Designing a minibinder against a peptidase M15A C-terminal domain-containing protein

Target sequence: MYKCKHFKIQELVTPQMHAAWGERCWSLFDDRLLRTLDALRERFGPCTINDWSWGGSFKYSGFRDENFYGSTQKYLDSRSQHKYGRAADCKFRNHTADQVRKYILENPEEFPYVKFIECSPLANGTSMSWVHIDVRNSEDVQCWSPKEGFIDADEVIRRKL

Starting binder: GLDEYLEEIKEKTVHDAQYEARDLGMSKKFFRKLEKVADEYAKKVKKKAKSKRDIDKAMDKLHDKLMDMIDKANKSGKPENFANN

Predicted structure:
Amino acid sequence: MYKCKHFKIQELVTPQMHAAWGERCWSLFDDRLLRTLDALRERFGPCTINDWSWGGSFKYSGFRDENFYGSTQKYLDSRSQHKYGRAADCKFRNHTADQVRKYILENPEEFPYVKFIECSPLANGTSMSWVHIDVRNSEDVQCWSPKEGFIDADEVIRRKL
Amino acid sequence: GLDEYLEEIKEKTVHDAQYEARDLGMSKKFFRKLEKVADEYAKKVKKKAKSKRDIDKAMDKLHDKLMDMIDKANKSGKPENFANN
């Protein structure tokens, strides 16, 4: 079972899952995601996913449990990669999100498991200040913006999205 | 400050909902609807919130509201809420 070198489990799961499962929560994740998170941390330095364990408000930037959805049926209906331990939303202390997204797209050999990246612009036209990646079952890397939908990787790089 | 914190958490709350809506095939127009509801709610929170904890509690309520909006839109099947004509 792979466990991250650079993250404590509290940073990746909800308060409820941590209270119930503790260190067993490592088993909720696809190891490709966990290896990707460590690689990102090694490349770009300090990275925040969840911060609830030290007083922050982020509880759902990694694994999403039934509490995120508010009911069992909404949870069952969701196909979110966060629900399957395949997605994370990351904020980097020393790099902008567009810098990180550009590097991932330009260096697929360093990040071979990334298959989906969210990017700017947000629906209101502003920049996305976090990096969403996931390791979904896809042949090609897809880039998606709330405002523009799917965008070619070359355009994401050129426009610094 | 509290205003910057509110904006940050509101932005993430809206995006989490839009991410979920995308997997259900919701339209860009529907994403804007979620954002408008969140912006209106955040204005009320800005006037009343005295702490980060107040904001966190308010954003949990906003989150639940947005998830309910997605659920209702998905079940109604109205074409204007989906990515297509």

Every structure and outcome here is a computed prediction, not a laboratory measurement.

1. When D23E is introduced into the starting design, predicted binding improves greatly. In the binder's first helix, Asp23 only grazes the target's Arg79, Ser80 and Arg136. Glu23 rests against the first two and forms a salt bridge with Arg136, so the extra methylene probably brings the same charge within reach. This variant becomes the parent, the design on which further substitutions are made.

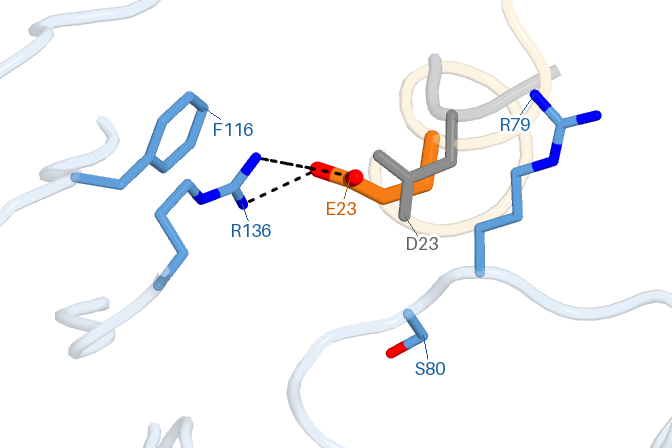
D23E with the old side chain in gray, the new one in orange, and target residues Arg79, Ser80, Phe116 and Arg136 in blue. These views use one predicted model apiece and draw its polar contacts as dashes; the discussion ignores those that don't recur across predictions.

2. We try E8Q, and modelled binding holds steady. Glu8, in the binder's first helix, pairs with the target's Lys91, whereas the neutral Gln8 finds no lasting partner. This salt bridge seems to contribute little, and the parent stays.

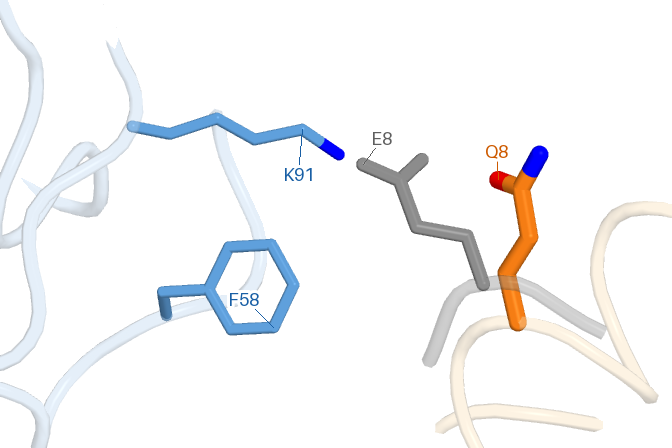
E8Q beside target residues Phe58 and Lys91.

3. For H15K, the computed verdict is strongly detrimental. His15, in the binder's first helix, hydrogen-bonds to the target's Glu118 and lies against Trp130. The variant cannot be placed reliably, so its contacts are unknown. Although lysine could pair with glutamate, it may be a poor substitute for a flat ring that both packs and hydrogen-bonds. His15 is kept.

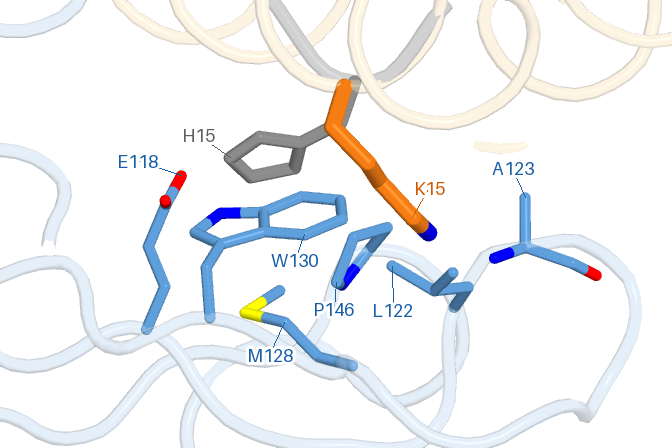
H15K overlaid on the parent's pose, with target residues including Glu118, Met128 and Trp130.

4. If we introduce E11I and E23D, we see much looser predicted binding. In the first helix, Ile11 keeps Glu11's contact with the target's Trp130 but loses Leu122. Binder Asp23 gives up the salt bridge to target Arg136, making only a backbone hydrogen bond with Arg79. Reversing the gain of trial 1 plausibly explains much of the loss, though the share of E11I is unknown. Neither is kept.

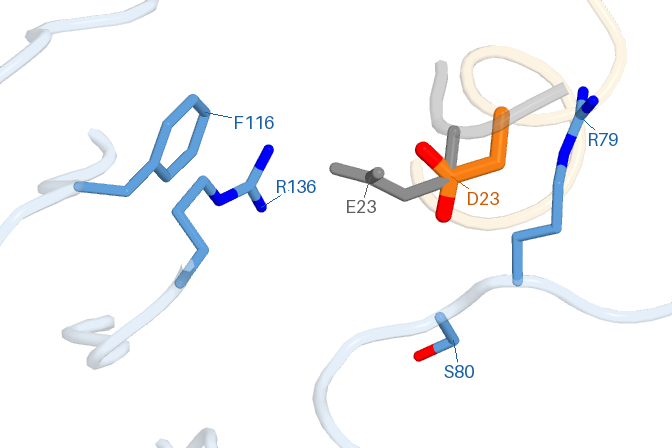
E23D beside target residues Arg79, Ser80, Phe116 and Arg136.

5. When Q18H is introduced into the parent, predicted binding improves. Gln18, in the binder's first helix, only brushes the target's Ala123, Trp144 and Pro146, while His18 settles against Pro146. Aromatic rings often pack well on proline, which may explain the gain. Other contacts shift too: binder Glu11, for example, leaves target Leu122 and hydrogen-bonds to Ser129. Q18H is carried forward.

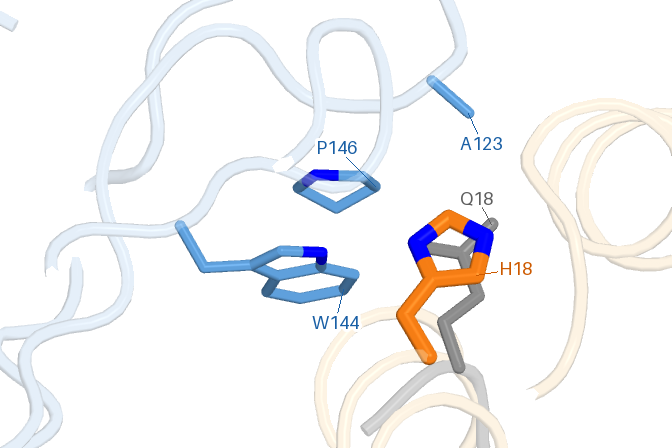
Q18H beside target residues Ala123, Trp144 and Pro146.

6. We try E8D with E20Y, and modelled binding drops sharply. In the parent's first helix, Glu8 contacts the target's Phe58 and Lys91, while Glu20 forms a salt bridge with target Arg64 and hydrogen bonds with Tyr69, Ser78 and Ser80. The variant has no dependable bound structure. Position 8 tolerated glutamine, which casts suspicion on the bulky tyrosine, but this trial cannot separate the two substitutions. The parent stays.

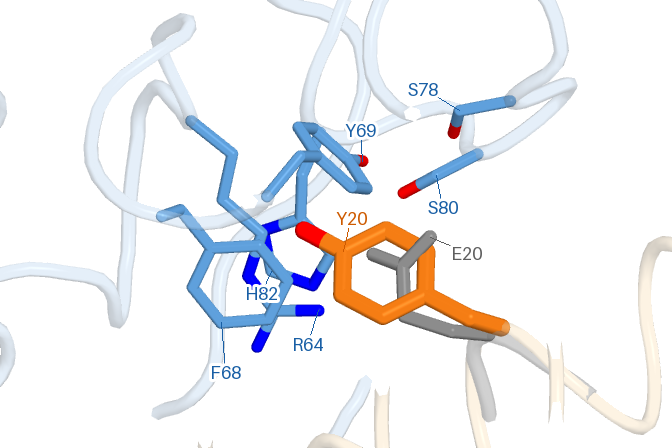
E20Y overlaid on the parent's pose, with target residues including Arg64, Tyr69, Ser78 and Ser80.

7. For E23W with D71E, the computed verdict is strongly detrimental. The parent's Glu23 pairs with target Arg136, and its Asp71, in the third helix, touches target Lys74 near Asp77. The variant's placement is too uncertain to reveal new contacts. Tryptophan cannot form the salt bridge, so the loss fits a need for a long acidic side chain at position 23, although D71E may contribute. Both are discarded.

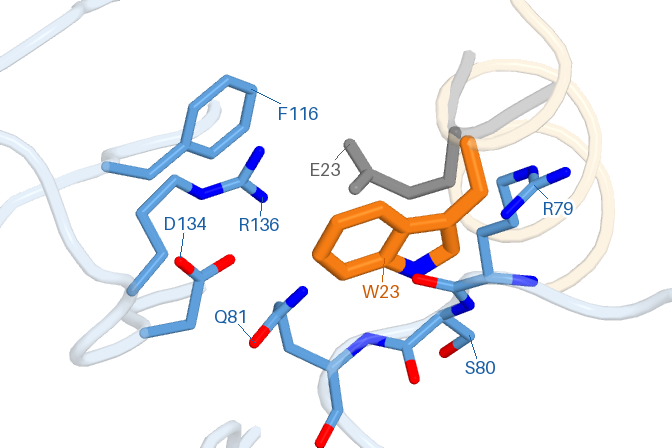
E23W overlaid on the parent's pose, with target residues including Arg79, Ser80 and Arg136.

8. If we introduce D56S, we see steady predicted binding. Asp56, in the binder's third helix, hardly reaches the target's Ser57. Ser56 hydrogen-bonds to it, and binder Asp60 gains a salt bridge with target Lys59. These added contacts bring no clear benefit, perhaps because water satisfies such polar groups about as well. The parent is unchanged.

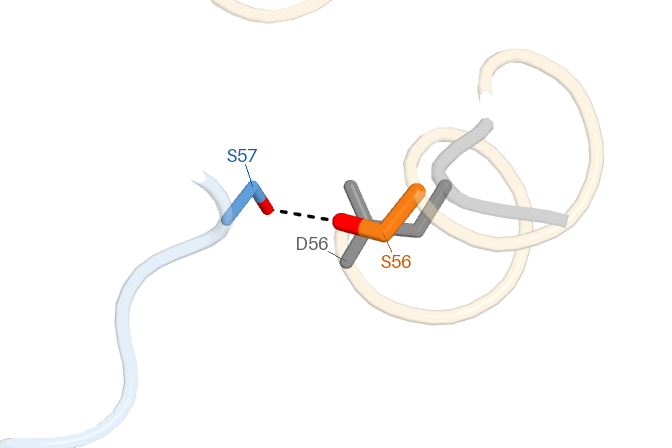
D56S beside target residue Ser57.

9. When K28R is introduced, predicted binding is essentially unchanged. At this second-helix position, both side chains lie against the target's Lys147 and Glu148 and hydrogen-bond to the Glu148 backbone. One long, positive side chain apparently serves as well as the other, and the parent keeps Lys28.

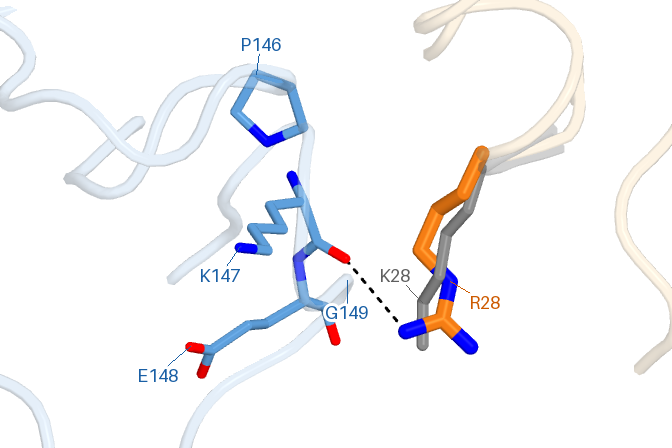
K28R beside target residues Pro146, Lys147, Glu148 and Gly149.

10. We try D71Y, and modelled binding stays level. Binder Asp71 touches the target's Lys74 but sits near the like charge of Asp77. Tyr71 removes that pairing of negative charges and spreads across target Tyr69, Lys74, Asp77 and Ser78. The contacts look more favorable and do not explain the flat result. Asp71 remains.

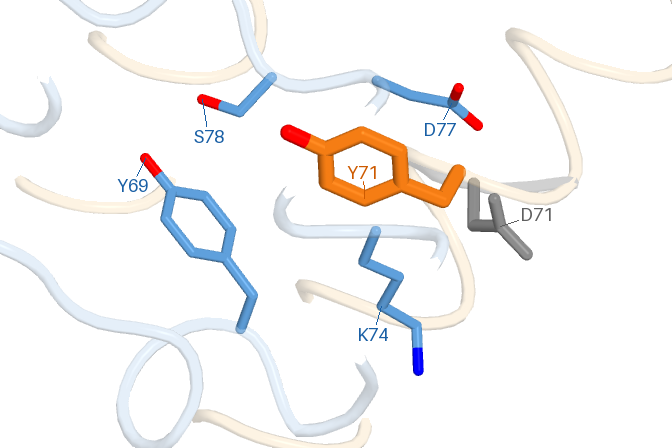
D71Y beside target residues Tyr69, Lys74, Asp77 and Ser78.

11. For I9L with Y19D, both in the first helix, the computed verdict is beneficial. Leu9 keeps Ile9's contact with target Phe58 and adds Ser57. Binder Tyr19 lies against the target's Ser80, His82, Phe116 and His132 and hydrogen-bonds to Asp134, Arg136 and the Gln81 backbone. The much smaller Asp19 trades this network for a salt bridge with target Arg64 and a hydrogen bond to Ser80. Charge pairing may compensate for the lost ring, but neither substitution is tested alone, so neither can take the credit. Both enter the parent.

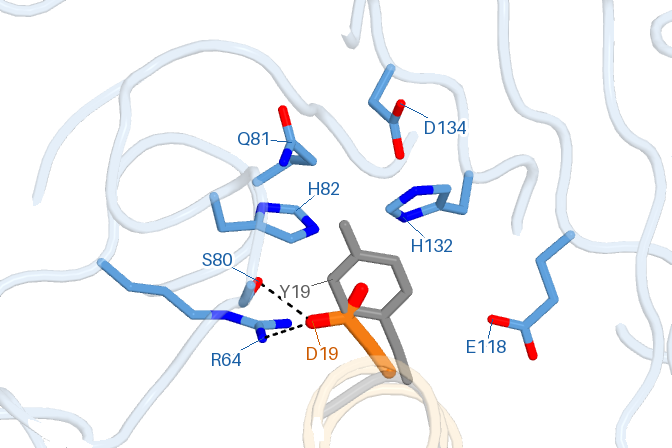
Y19D among target residues including Arg64, Ser80, His82 and His132.

12. If we introduce E20Y and L24N, we see much looser predicted binding. Binder Tyr20 still touches target Tyr69 but loses Glu20's salt bridge to Arg64, its hydrogen bonds and its contact with Phe68. One helical turn along, Leu24 leans on target Arg79, whereas Asn24 has no stable contact. E20Y has now appeared in two large losses, each time with a companion, so its own effect remains uncertain. The parent stays.

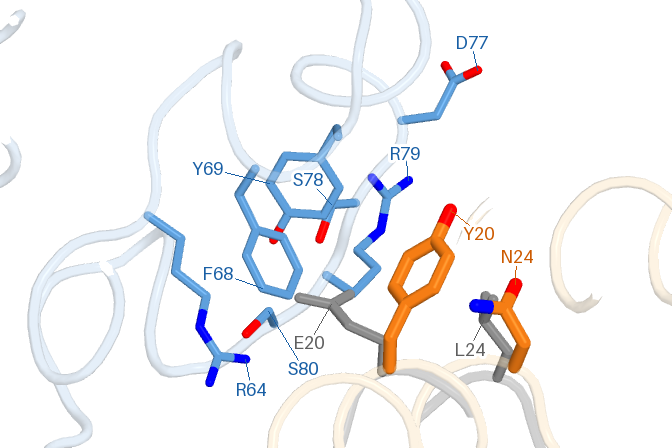
E20Y and L24N with target residues including Arg64, Phe68, Tyr69 and Arg79.

13. When E20W is introduced, predicted binding is about the same. Binder Trp20 also gives up the glutamate's salt bridge and hydrogen bonds, but it rests against the target's Tyr69, Lys74 and Ser78. Its broad ring may repay the lost polar contacts, and binder Asp16 and Asp19 remain available to target Arg64. Loss of charge at position 20 is therefore not enough to explain trial 12. The parent keeps Glu20.

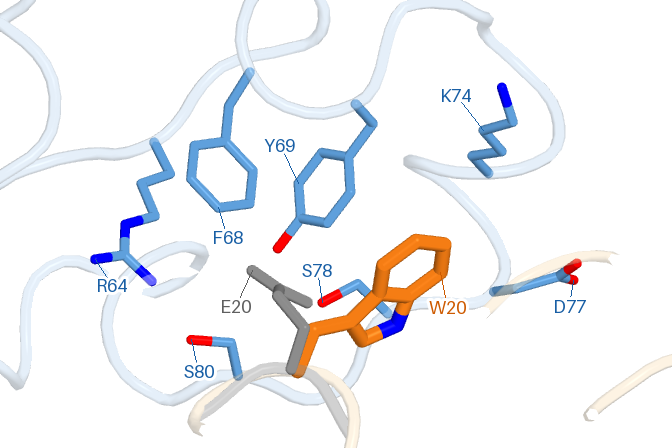
E20W with target residues including Arg64, Tyr69, Lys74 and Ser78.

14. We try R22N, and modelled binding holds steady. Arg22, in the binder's first helix, lies on the target's Phe116 and Trp144 and pairs with Glu118, but it also approaches the positive Arg136. Asn22 simply touches Trp144 and hydrogen-bonds to it. Lost attraction and relieved repulsion may roughly cancel. Arg22 stays.

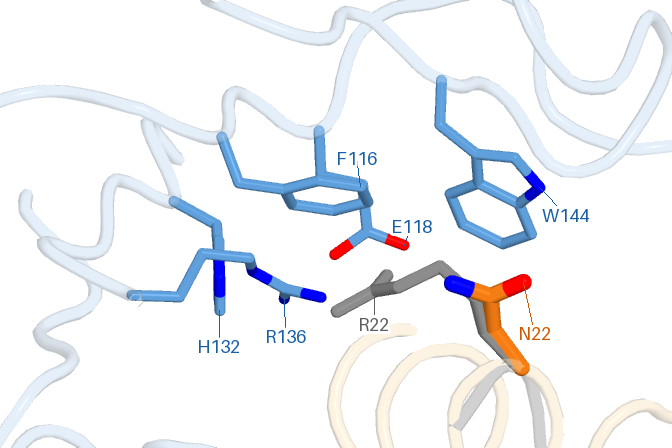
R22N with target residues including Phe116, Glu118, Arg136 and Trp144.

15. For L9E, the computed effect is inconsequential. Binder Leu9 rests on the target's Ser57 and Phe58. Glu9 still touches Phe58 and hydrogen-bonds to Ser57, while binder Tyr5 and Asp56 lose their hydrogen bonds to that serine. This looks like an exchange of partners with no net gain, and Leu9 is retained.

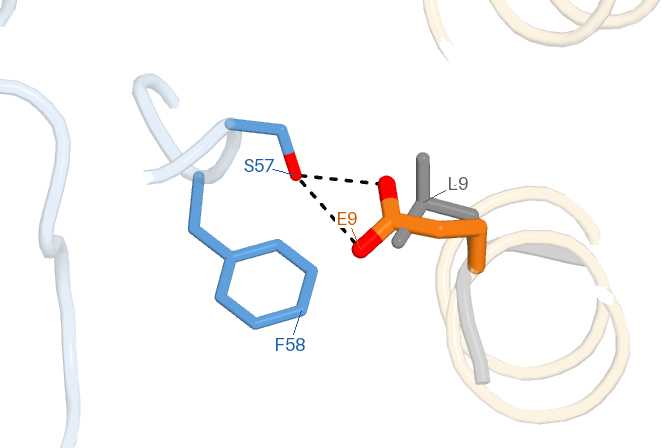
L9E beside target residues Ser57 and Phe58.

16. If we introduce R32Y, we see little change in predicted binding. Arg32, in the binder's second helix, touches Ala123 in a target loop, and Tyr32 extends that contact to Asn124. The loop seems to accept either large side chain, and the parent is unchanged.

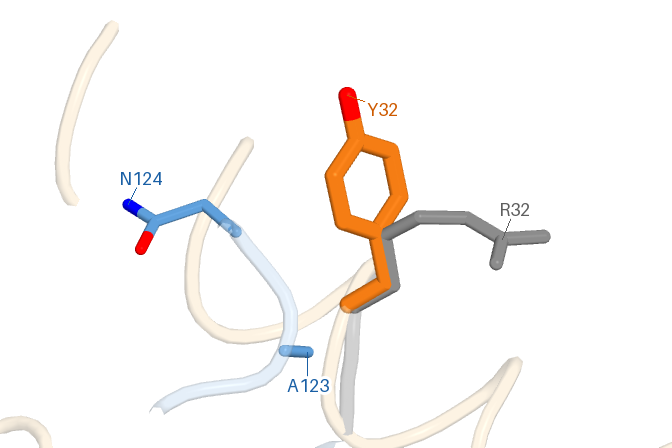
R32Y beside target residues Ala123 and Asn124.

The best design is the parent from trial 11, carrying I9L, Q18H, Y19D and D23E. It is predicted to bind far better than the start, and its interface is modelled with confidence.

Final binder: GLDEYLEELKEKTVHDAHDEARELGMSKKFFRKLEKVADEYAKKVKKKAKSKRDIDKAMDKLHDKLMDMIDKANKSGKPENFANN

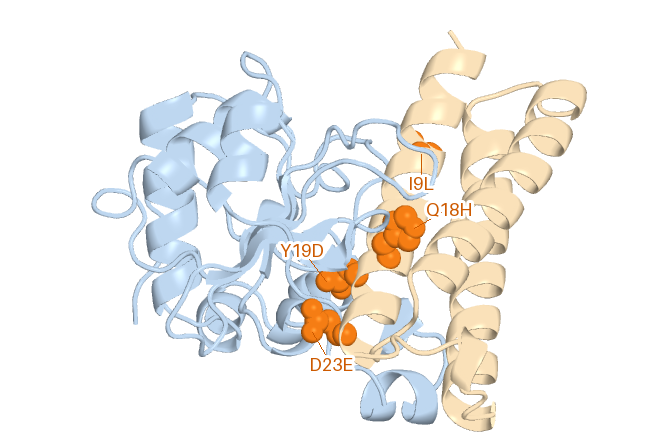
The final complex, with the target in pale blue, the binder in pale orange and the side chains that differ from the start as orange spheres.

The predictions favor a binder whose first helix carries most of the interface. The clearest preferences are glutamate at position 23, long enough to reach target Arg136, and histidine at 15, against target Glu118 and Trp130. Histidine at 18, beside target Pro146, also helps. Leucine at 9, on target Phe58, and aspartate at 19 are favored as a pair, with Asp19 joining binder Asp16 and Glu20 around target Arg64.

The predictions argue against lysine at binder position 15 and aspartate at 23. Tryptophan at 23, tyrosine at 20 and asparagine at 24 deserve caution, though each appears only in a double substitution. Binder positions 8, 9, 22, 28, 32, 56 and 71 each tolerate an alternative, and position 20 accepts tryptophan, but none of these changes raises predicted binding, even when it adds contacts.